The target is an EVE domain-containing protein from bacteria.

Target sequence: MAYFLAKTDPETYAIEQLEQEQRTTWDGVRNAQAVRFIQTMKPGDTMLIYHSMGGAALVGEARVISEPRPDEHDSKSWVVDVEFVRRFATPVTLREIKETHLFDDWSLIRQSRLSTMSVPEKFVEWLRAKHILEVR

Starting nanobody, numbered sequentially rather than by an antibody scheme: EVQLVESGGGLVQPGGSLRLSCAASGGTFSFHSMGWFRQAPGKEREFVAAIRWSDGRTAYADSVKGRFTISADNSKNTAYLQMNSLKPEDTAVYYCAKVGIVEATDWGQGTLVTVSS

Backbone model:
């Protein structure tokens, strides 16, 4: 299964709200590159949740539970349904990620405005080594 | 596409109140949330408040908590911002927007609120 990173502004939608809802439609993605990532998602894929404001960090994970589809309310957007999986006990900050210098070519580092992206396999392994993601 | 029209701005004295309205038209209204943002001269646009259509859950910026109340009337496709105990620092152009999980879109034209004696 593939891993994706998705950003949200915690002032408008935080991981705590996803945890409370358990399931939601992941919407509001209009950037063409980000939409193409949404379009590649499949049920069972992992979505790592990243808070873009106030502390710029990975905060948890969700699971993709639908095929992607056009947003019927926004012709430039595509959506996917997700369900909450877990909050991380310790957020993984952007600063911490940058200071490794292991991921300098990754879109998270190179494209600060991109809200949805694939996660490199080496980053998944790094999170597992830190005991943040479970070994599968 | 959703079109949003703000109204209710104006001049008010410190300590006063205003109620802003944001009427949505032209699209369906099952988007995730509607929100208010503001931009003071020379400053960046900042979040003020949001309300989720499905369950009425609200979020507020710390600077307005306890003074501002967001509400919605789904039958009229309208969101409201009740602004009480207004201060000069609340002076700004107030914009409403459709708020998805990832970003706000479909911005209105804005309505000016001036808090001055």
């Amino acid at each position: 299964m593939a891993y994706f990173l998705a950003k949200t502004d915690p002032e408008t939608y935080a991981i705590e709200q996803l945890e409370q809802e358990q399931r939601t439609t992941w919407d509001g993605v209009r950037n063409a590159q980000a939409v193409r990532f949404i379009q590649t998602m499949k049920p069972g894929d992992t979505m790592l949740i990243y808070h873009s404001m106030g502390g710029a960090a990975l905060v948890g994970e969700a699971r993709v539970i639908s095929e992607p589809r056009p947003d019927e309310h926004d012709s430039k957007s595509w959506v996917v349904d997700v369900e909450f999986v877990r909050r991380f006990a310790t957020p993984v900050t952007l600063r911490e990620i940058k200071e490794t210098h292991l991921f300098d070519d990754w879109s998270l580092i190179r494209q600060s405005r991109l809200s949805t992206m694939s996660v490199p396999e080496k980053f998944v392994e790094w999170l597992r080594a830190k005991h943040i993601l479970e070994v599968r | 596409e959703v079109q949003l029209v703000e109204s209710g701005g104006g001049l008010v004295q410190p300590g006063g109140s205003l109620r802003l309205s944001c009427a949505a038209s032209g699209g369906t209204f099952s988007f995730h949330s509607m929100g208010w943002f503001r931009q003071a001269p020379g400053k960046e646009r900042e979040f003020v408040a949001a309300i989720r259509w499905s369950d009425g859950r609200t979020a507020y910026a710390d600077s307005v908590k306890g003074r501002f109340t967001i509400s919605a009337d789904n039958s009229k496709n309208t969101a409201y911002l009740q602004m009480n105990s207004l201060k000069p620092e609340d002076t700004a152009v107030y914009y409403c927007a459709k708020v998805g999980i990832v970003e706000a879109t479909d911005w209105g034209q804005g309505t000016l609120v001036t808090v001055s004696s």

All structures and outcomes here are computed predictions, untested by experiment.

We begin with H32R, in the binder's CDR1. Following this mutation, the complex shows improved predicted binding. The histidine rests against target Y13, whereas the longer, positively charged arginine forms a salt bridge with target D27 and hydrogen bonds to target T24 and the T25 backbone. Elsewhere, binder E103 gains a backbone hydrogen bond with target G28, and binder E1 loses its salt bridge to target R30. The new polar network probably outweighs that loss. This design becomes the current lead.

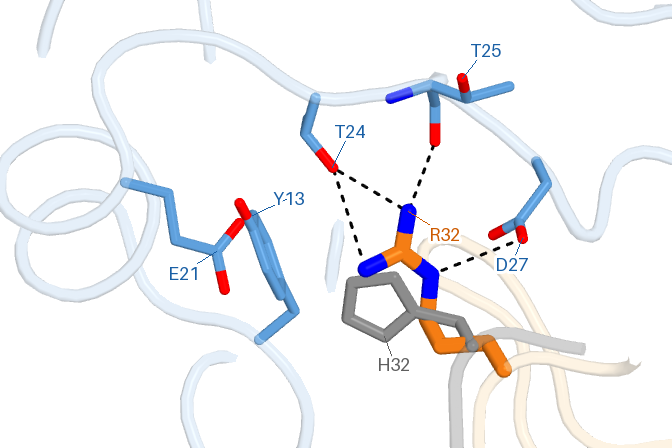
H32R beside target Y13, T24, T25 and D27, with the old side chain gray, the new one orange and target residues blue. These views use one predicted model apiece and draw its polar contacts as dashes; the text goes by what most predictions agree on, which may be fewer bonds.

S30D+R32L+D106N, compared with the current lead, produces looser predicted binding. In CDR1, leucine only grazes target T24, T25 and D27 and cannot replace the arginine's polar bonds, while D30 hydrogen-bonds to target H73 but sits near the similarly charged target E72. In CDR3, N106 trades a salt bridge with target R30 for a hydrogen bond to the target H73 backbone. Any of the three could contribute to the decline.

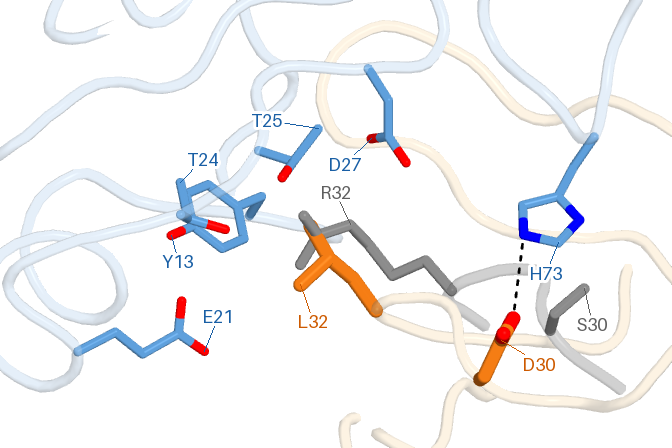
R32L and S30D with target T24, T25, D27 and H73.

For R57S+E103G, predicted affinity is diminished versus the current lead. R57 in CDR2 bonds to target Q20 and E21, and E103 in CDR3 to the backbone of target G28 and R30. Neither small replacement holds a lasting contact. The binder thus gives up two attachment points, though this step cannot tell us which matters more.

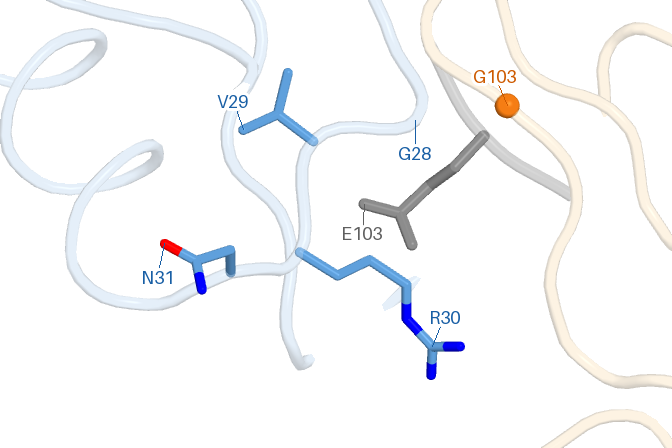
E103G with target G28, V29, R30 and N31.

Following R32H+T105G, modelled binding is severely impaired. The mutations remove the CDR1 arginine that engages target T24, T25 and D27, and the CDR3 threonine that lies against target R30. The variant cannot be placed reliably on the target, so its contacts are unknown. Since the starting design docks with H32, we may suspect that T105G adds to the damage, perhaps by making the loop more flexible.

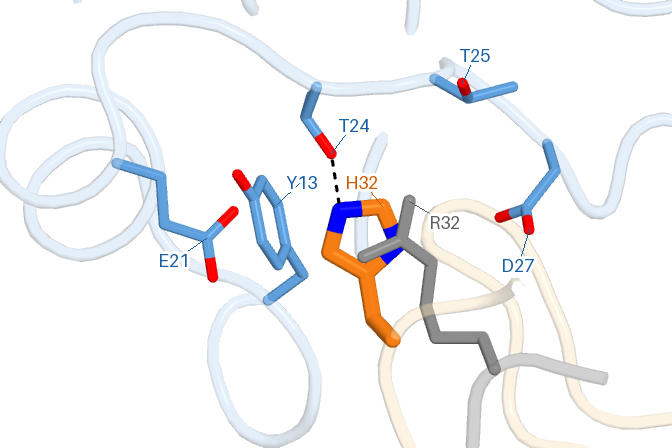
R32H with target Y13, T24, T25 and D27.

R57Y+T105S produces predicted binding roughly equivalent to the current lead's. The tyrosine in CDR2 leans on target Q17 in place of the arginine's bonds to target Q20 and E21, and serine in CDR3 preserves the contact with target R30. Position 57 apparently can do without a positive charge, at least in this pairing. Neither mutation is carried forward.

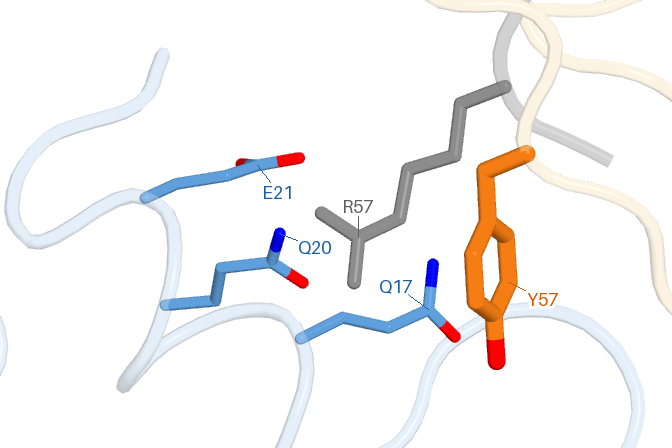
R57Y with target Q17, Q20 and E21.

With G100R, in CDR3, predicted affinity stays at about the level of the current lead. Glycine only brushes target D27 and G28, while arginine lies against both and forms salt bridges with target D27 and D71. However, binder E1 and S30 lose contacts with target S75 and H73, respectively. Those losses, or the cost of ordering a long charged side chain and stripping its water, may cancel the gain. The lead keeps G100.

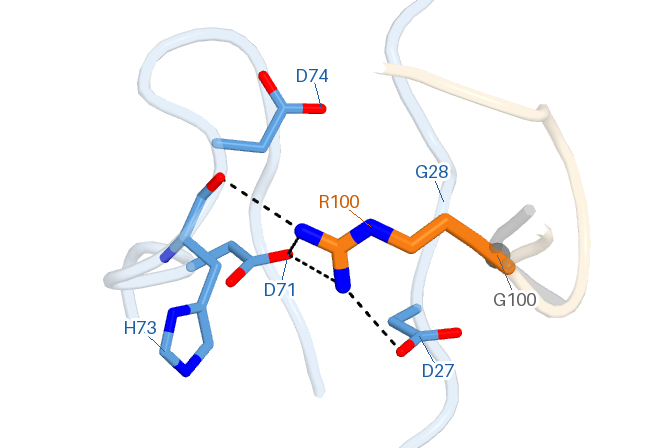
G100R with target D27, G28 and D71.

Following I101V, also in CDR3, the complex shows impaired binding in the model. Both residues sit against target Y13 and W26 and make the same backbone hydrogen bonds to target T8 and D27, so the contacts alone do not explain the result. Valine is one carbon smaller and plausibly fills the space beside the aromatic rings less well. I101 stays.

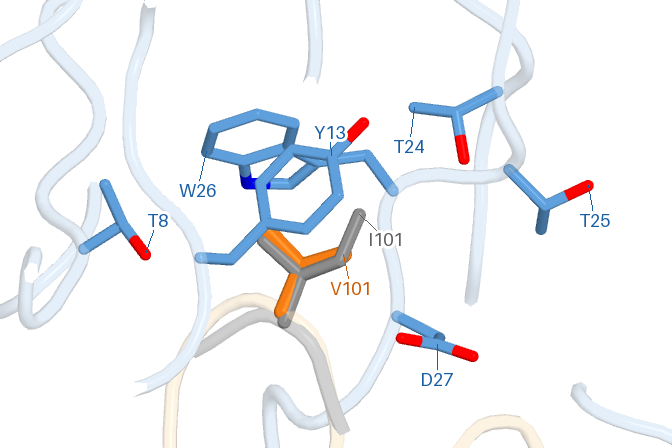
I101V with target T8, Y13, W26 and D27.

F29A in CDR1, compared with the current lead, produces tighter predicted binding. Neither side chain has a stable contact with the target, and the only other difference is that binder S30 stops resting on target H73. The contacts offer no clear explanation, although removing a bulky ring might let CDR1 settle differently. The current lead now carries F29A+H32R.

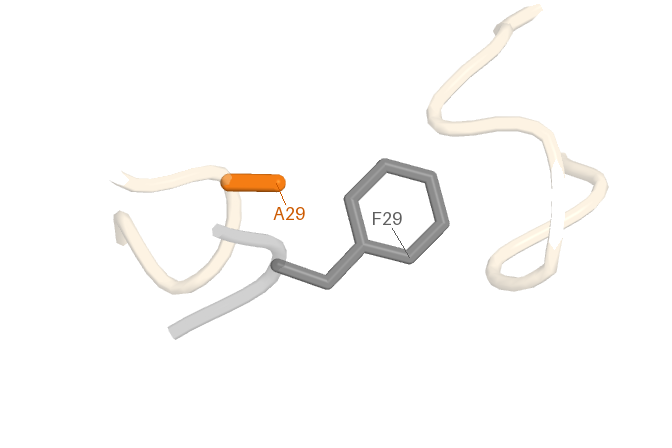
F29A, with no target residue near enough to draw.

For S30G+R57F+G100P, predicted affinity is improved over the current lead. In CDR3, proline fits against target D27 and G28, which glycine hardly reached, and its ring may stiffen the loop. In CDR2, phenylalanine lies on target Q17, as R57 does by this stage. In CDR1, G30 only skims target H73, like the serine before it. The gain comes despite the loss of binder K98's salt bridge to target D74, and this step alone cannot divide the credit. All three mutations join the lead.

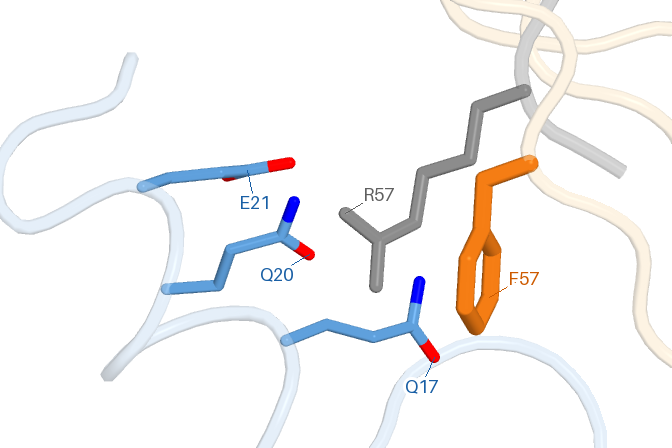
R57F with target Q17, Q20 and E21.

Following G30D, the complex shows impaired predicted binding. The aspartate presses against target H73 and hydrogen-bonds to it, but binder K98 loses its own bond to the backbone of that histidine. A new contact can come at the expense of an existing one, and this turn of CDR1 may also prefer glycine's backbone freedom. The lead is unchanged.

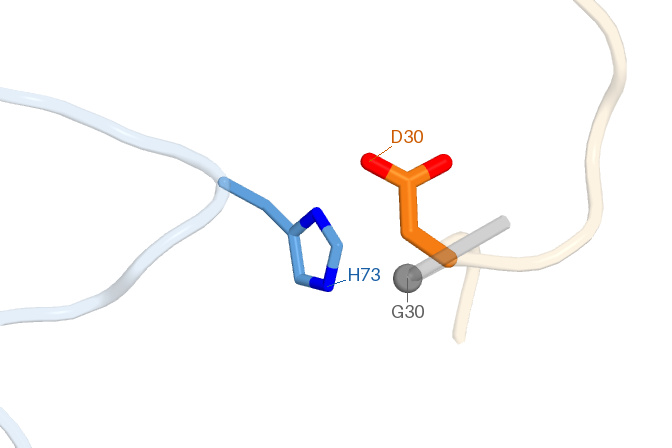
G30D with target H73.

F57R+K98P+V99K, set against the current lead, produces much looser predicted binding. R57 keeps the CDR2 contact with target Q17 and adds a hydrogen bond to target Q20. In CDR3, P98 loses the bond to the target H73 backbone, and K99 still touches target T12 but brings a charge to a formerly nonpolar side-chain position. Binder R32 also loses its bond to target T25. Because earlier leads accommodate R57, the CDR3 pair is the likelier cause, with proline possibly distorting the base of the loop.

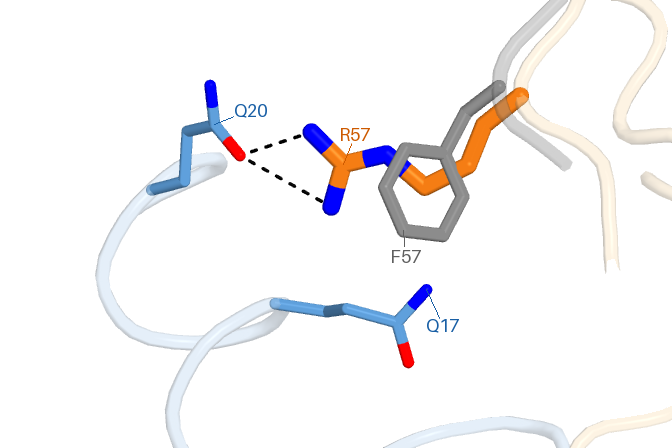
F57R with target Q17 and Q20.

With G30S, predicted affinity falls below that of the current lead. Serine makes fuller contact with target H73 than glycine does, and nothing else changes at the interface, so lost contacts are not the reason. This step reverses one mutation of S30G+R57F+G100P on its own, and it indicates that glycine itself is useful in the present background.

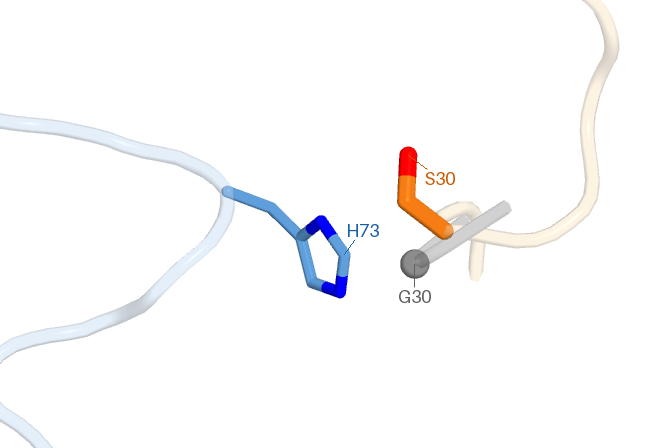
G30S with target H73.

Following F57M+P100K, modelled binding is impaired. Methionine takes over the contact with target Q17, while lysine stays against target D27 and G28 and adds a salt bridge to target D71. Its CDR3 neighbours suffer, however: K98 lets go of target H73, and V99 of target T12. Proline may help hold them in place, though F57M could share the blame. As with G100R, reaching target D71 brings no net gain.

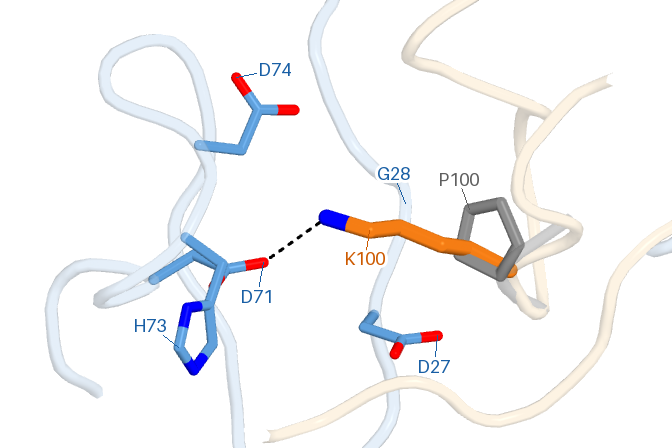
P100K with target D27, G28, D71 and H73.

G30Y, compared with the current lead, produces looser predicted binding. The tyrosine rests on target H73, and binder framework residue F37 gains a contact with target T12. Acidic, small polar and aromatic side chains at binder position 30 all touch target H73 more and all fare worse. That pattern suggests the loop benefits from a backbone shape that glycine adopts most easily.

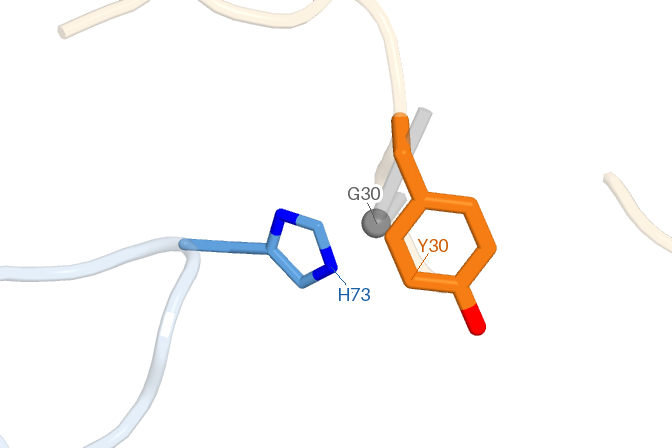
G30Y with target H73.

For R32N+E103R, predicted affinity is greatly diminished. In the lead, R32 forms salt bridges with target E21 and D27 and hydrogen bonds with target T24 and T25, while E103 pairs with the target G28 backbone and lies against target R30. No dependable binding geometry emerges for the variant. Asparagine is probably too short, and lacks the charge, to stand in for R32, and R103 may repel target R30, but the two effects are not separated.

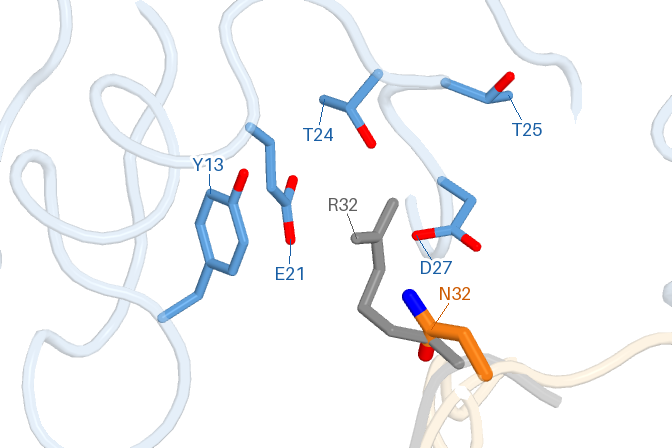
R32N, with the variant laid onto the earlier design's pose, beside target E21, T24, T25 and D27.

Following A29W, the complex shows severely impaired predicted binding. Alanine in CDR1 just reaches target H73, whereas tryptophan finds no lasting partner. The binder shifts on the target, and its T105 comes away from target R30. Together with F29A, this suggests that a large aromatic residue here disturbs how the binder sits. The lead retains A29.

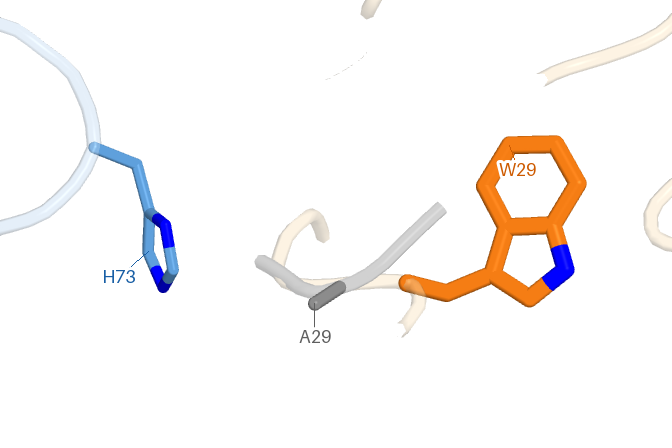
A29W with target H73.

M34T+A104P, compared with the current lead, produces tighter predicted binding. Neither position 34 in CDR1 nor position 104 in CDR3 holds a steady contact with the target, before or after, so the contacts leave the gain unexplained. Proline might steady CDR3, and threonine might alter the packing beneath CDR1, but neither is tested alone. Both are carried forward.

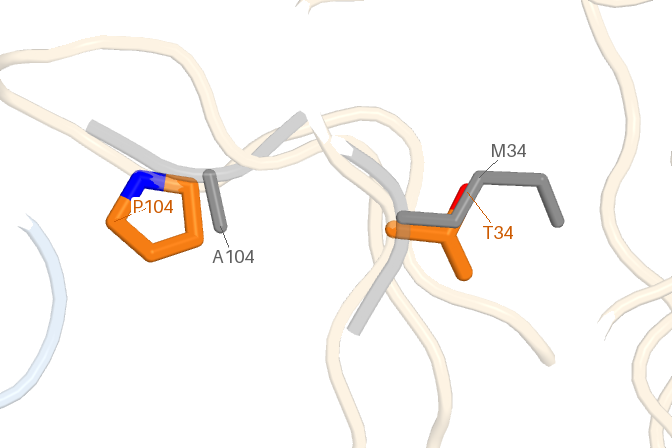
M34T and A104P, with no target residue near enough to draw.

The best design overall is therefore F29A+S30G+H32R+M34T+R57F+G100P+A104P. It is predicted to bind far better than the starting nanobody, and its interface is modelled with confidence.

Final sequence: EVQLVESGGGLVQPGGSLRLSCAASGGTAGFRSTGWFRQAPGKEREFVAAIRWSDGFTAYADSVKGRFTISADNSKNTAYLQMNSLKPEDTAVYYCAKVPIVEPTDWGQGTLVTVSS

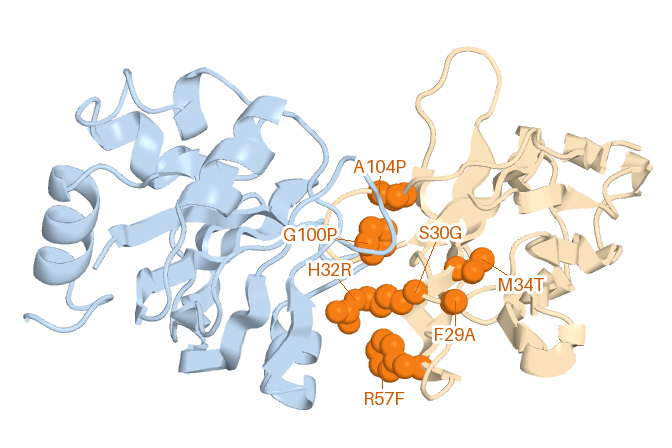
The whole final complex, with the target pale blue, the binder pale orange and side chains that differ from the start as orange spheres.

What does this target want from a binder? The predictions favor a CDR3 that runs along target W26 to R30 and pairs with it backbone to backbone, through I101 and V102 at target D27 and E103 at target G28. Hydrophobic side chains accompany these bonds: V102 meets target W26 and V29, and I101 meets target Y13 and W26, where even trimming it to valine is costly. Binder K98, V99, P100 and T105 extend the interface to target H73, T12, D27 and R30, respectively. Prolines at 100 and 104 both arrive in improved designs, though always alongside other mutations.

In CDR1, the predictions favor arginine at 32, long and positive enough to reach target E21 and D27 while donating hydrogen bonds to target T24 and T25. They also favor small residues nearby, alanine at 29 and glycine at 30. Framework F47 covers target E11 and T12, and R52 in CDR2 pairs with target E21. Binder position 57 appears more tolerant, with an aromatic ring against target Q17 a workable choice.

The predictions argue against bulky aromatics at binder position 29, replacing G30 and shortening I101. They also disfavor the combinations that remove R32, strip or reverse the charge of E103, put glycine at 105, or place proline and lysine at 98 and 99. Extra contacts with target H73 or D71 are not enough to raise predicted affinity, and residues that scarcely meet the target can still matter, probably by shaping the loops that do.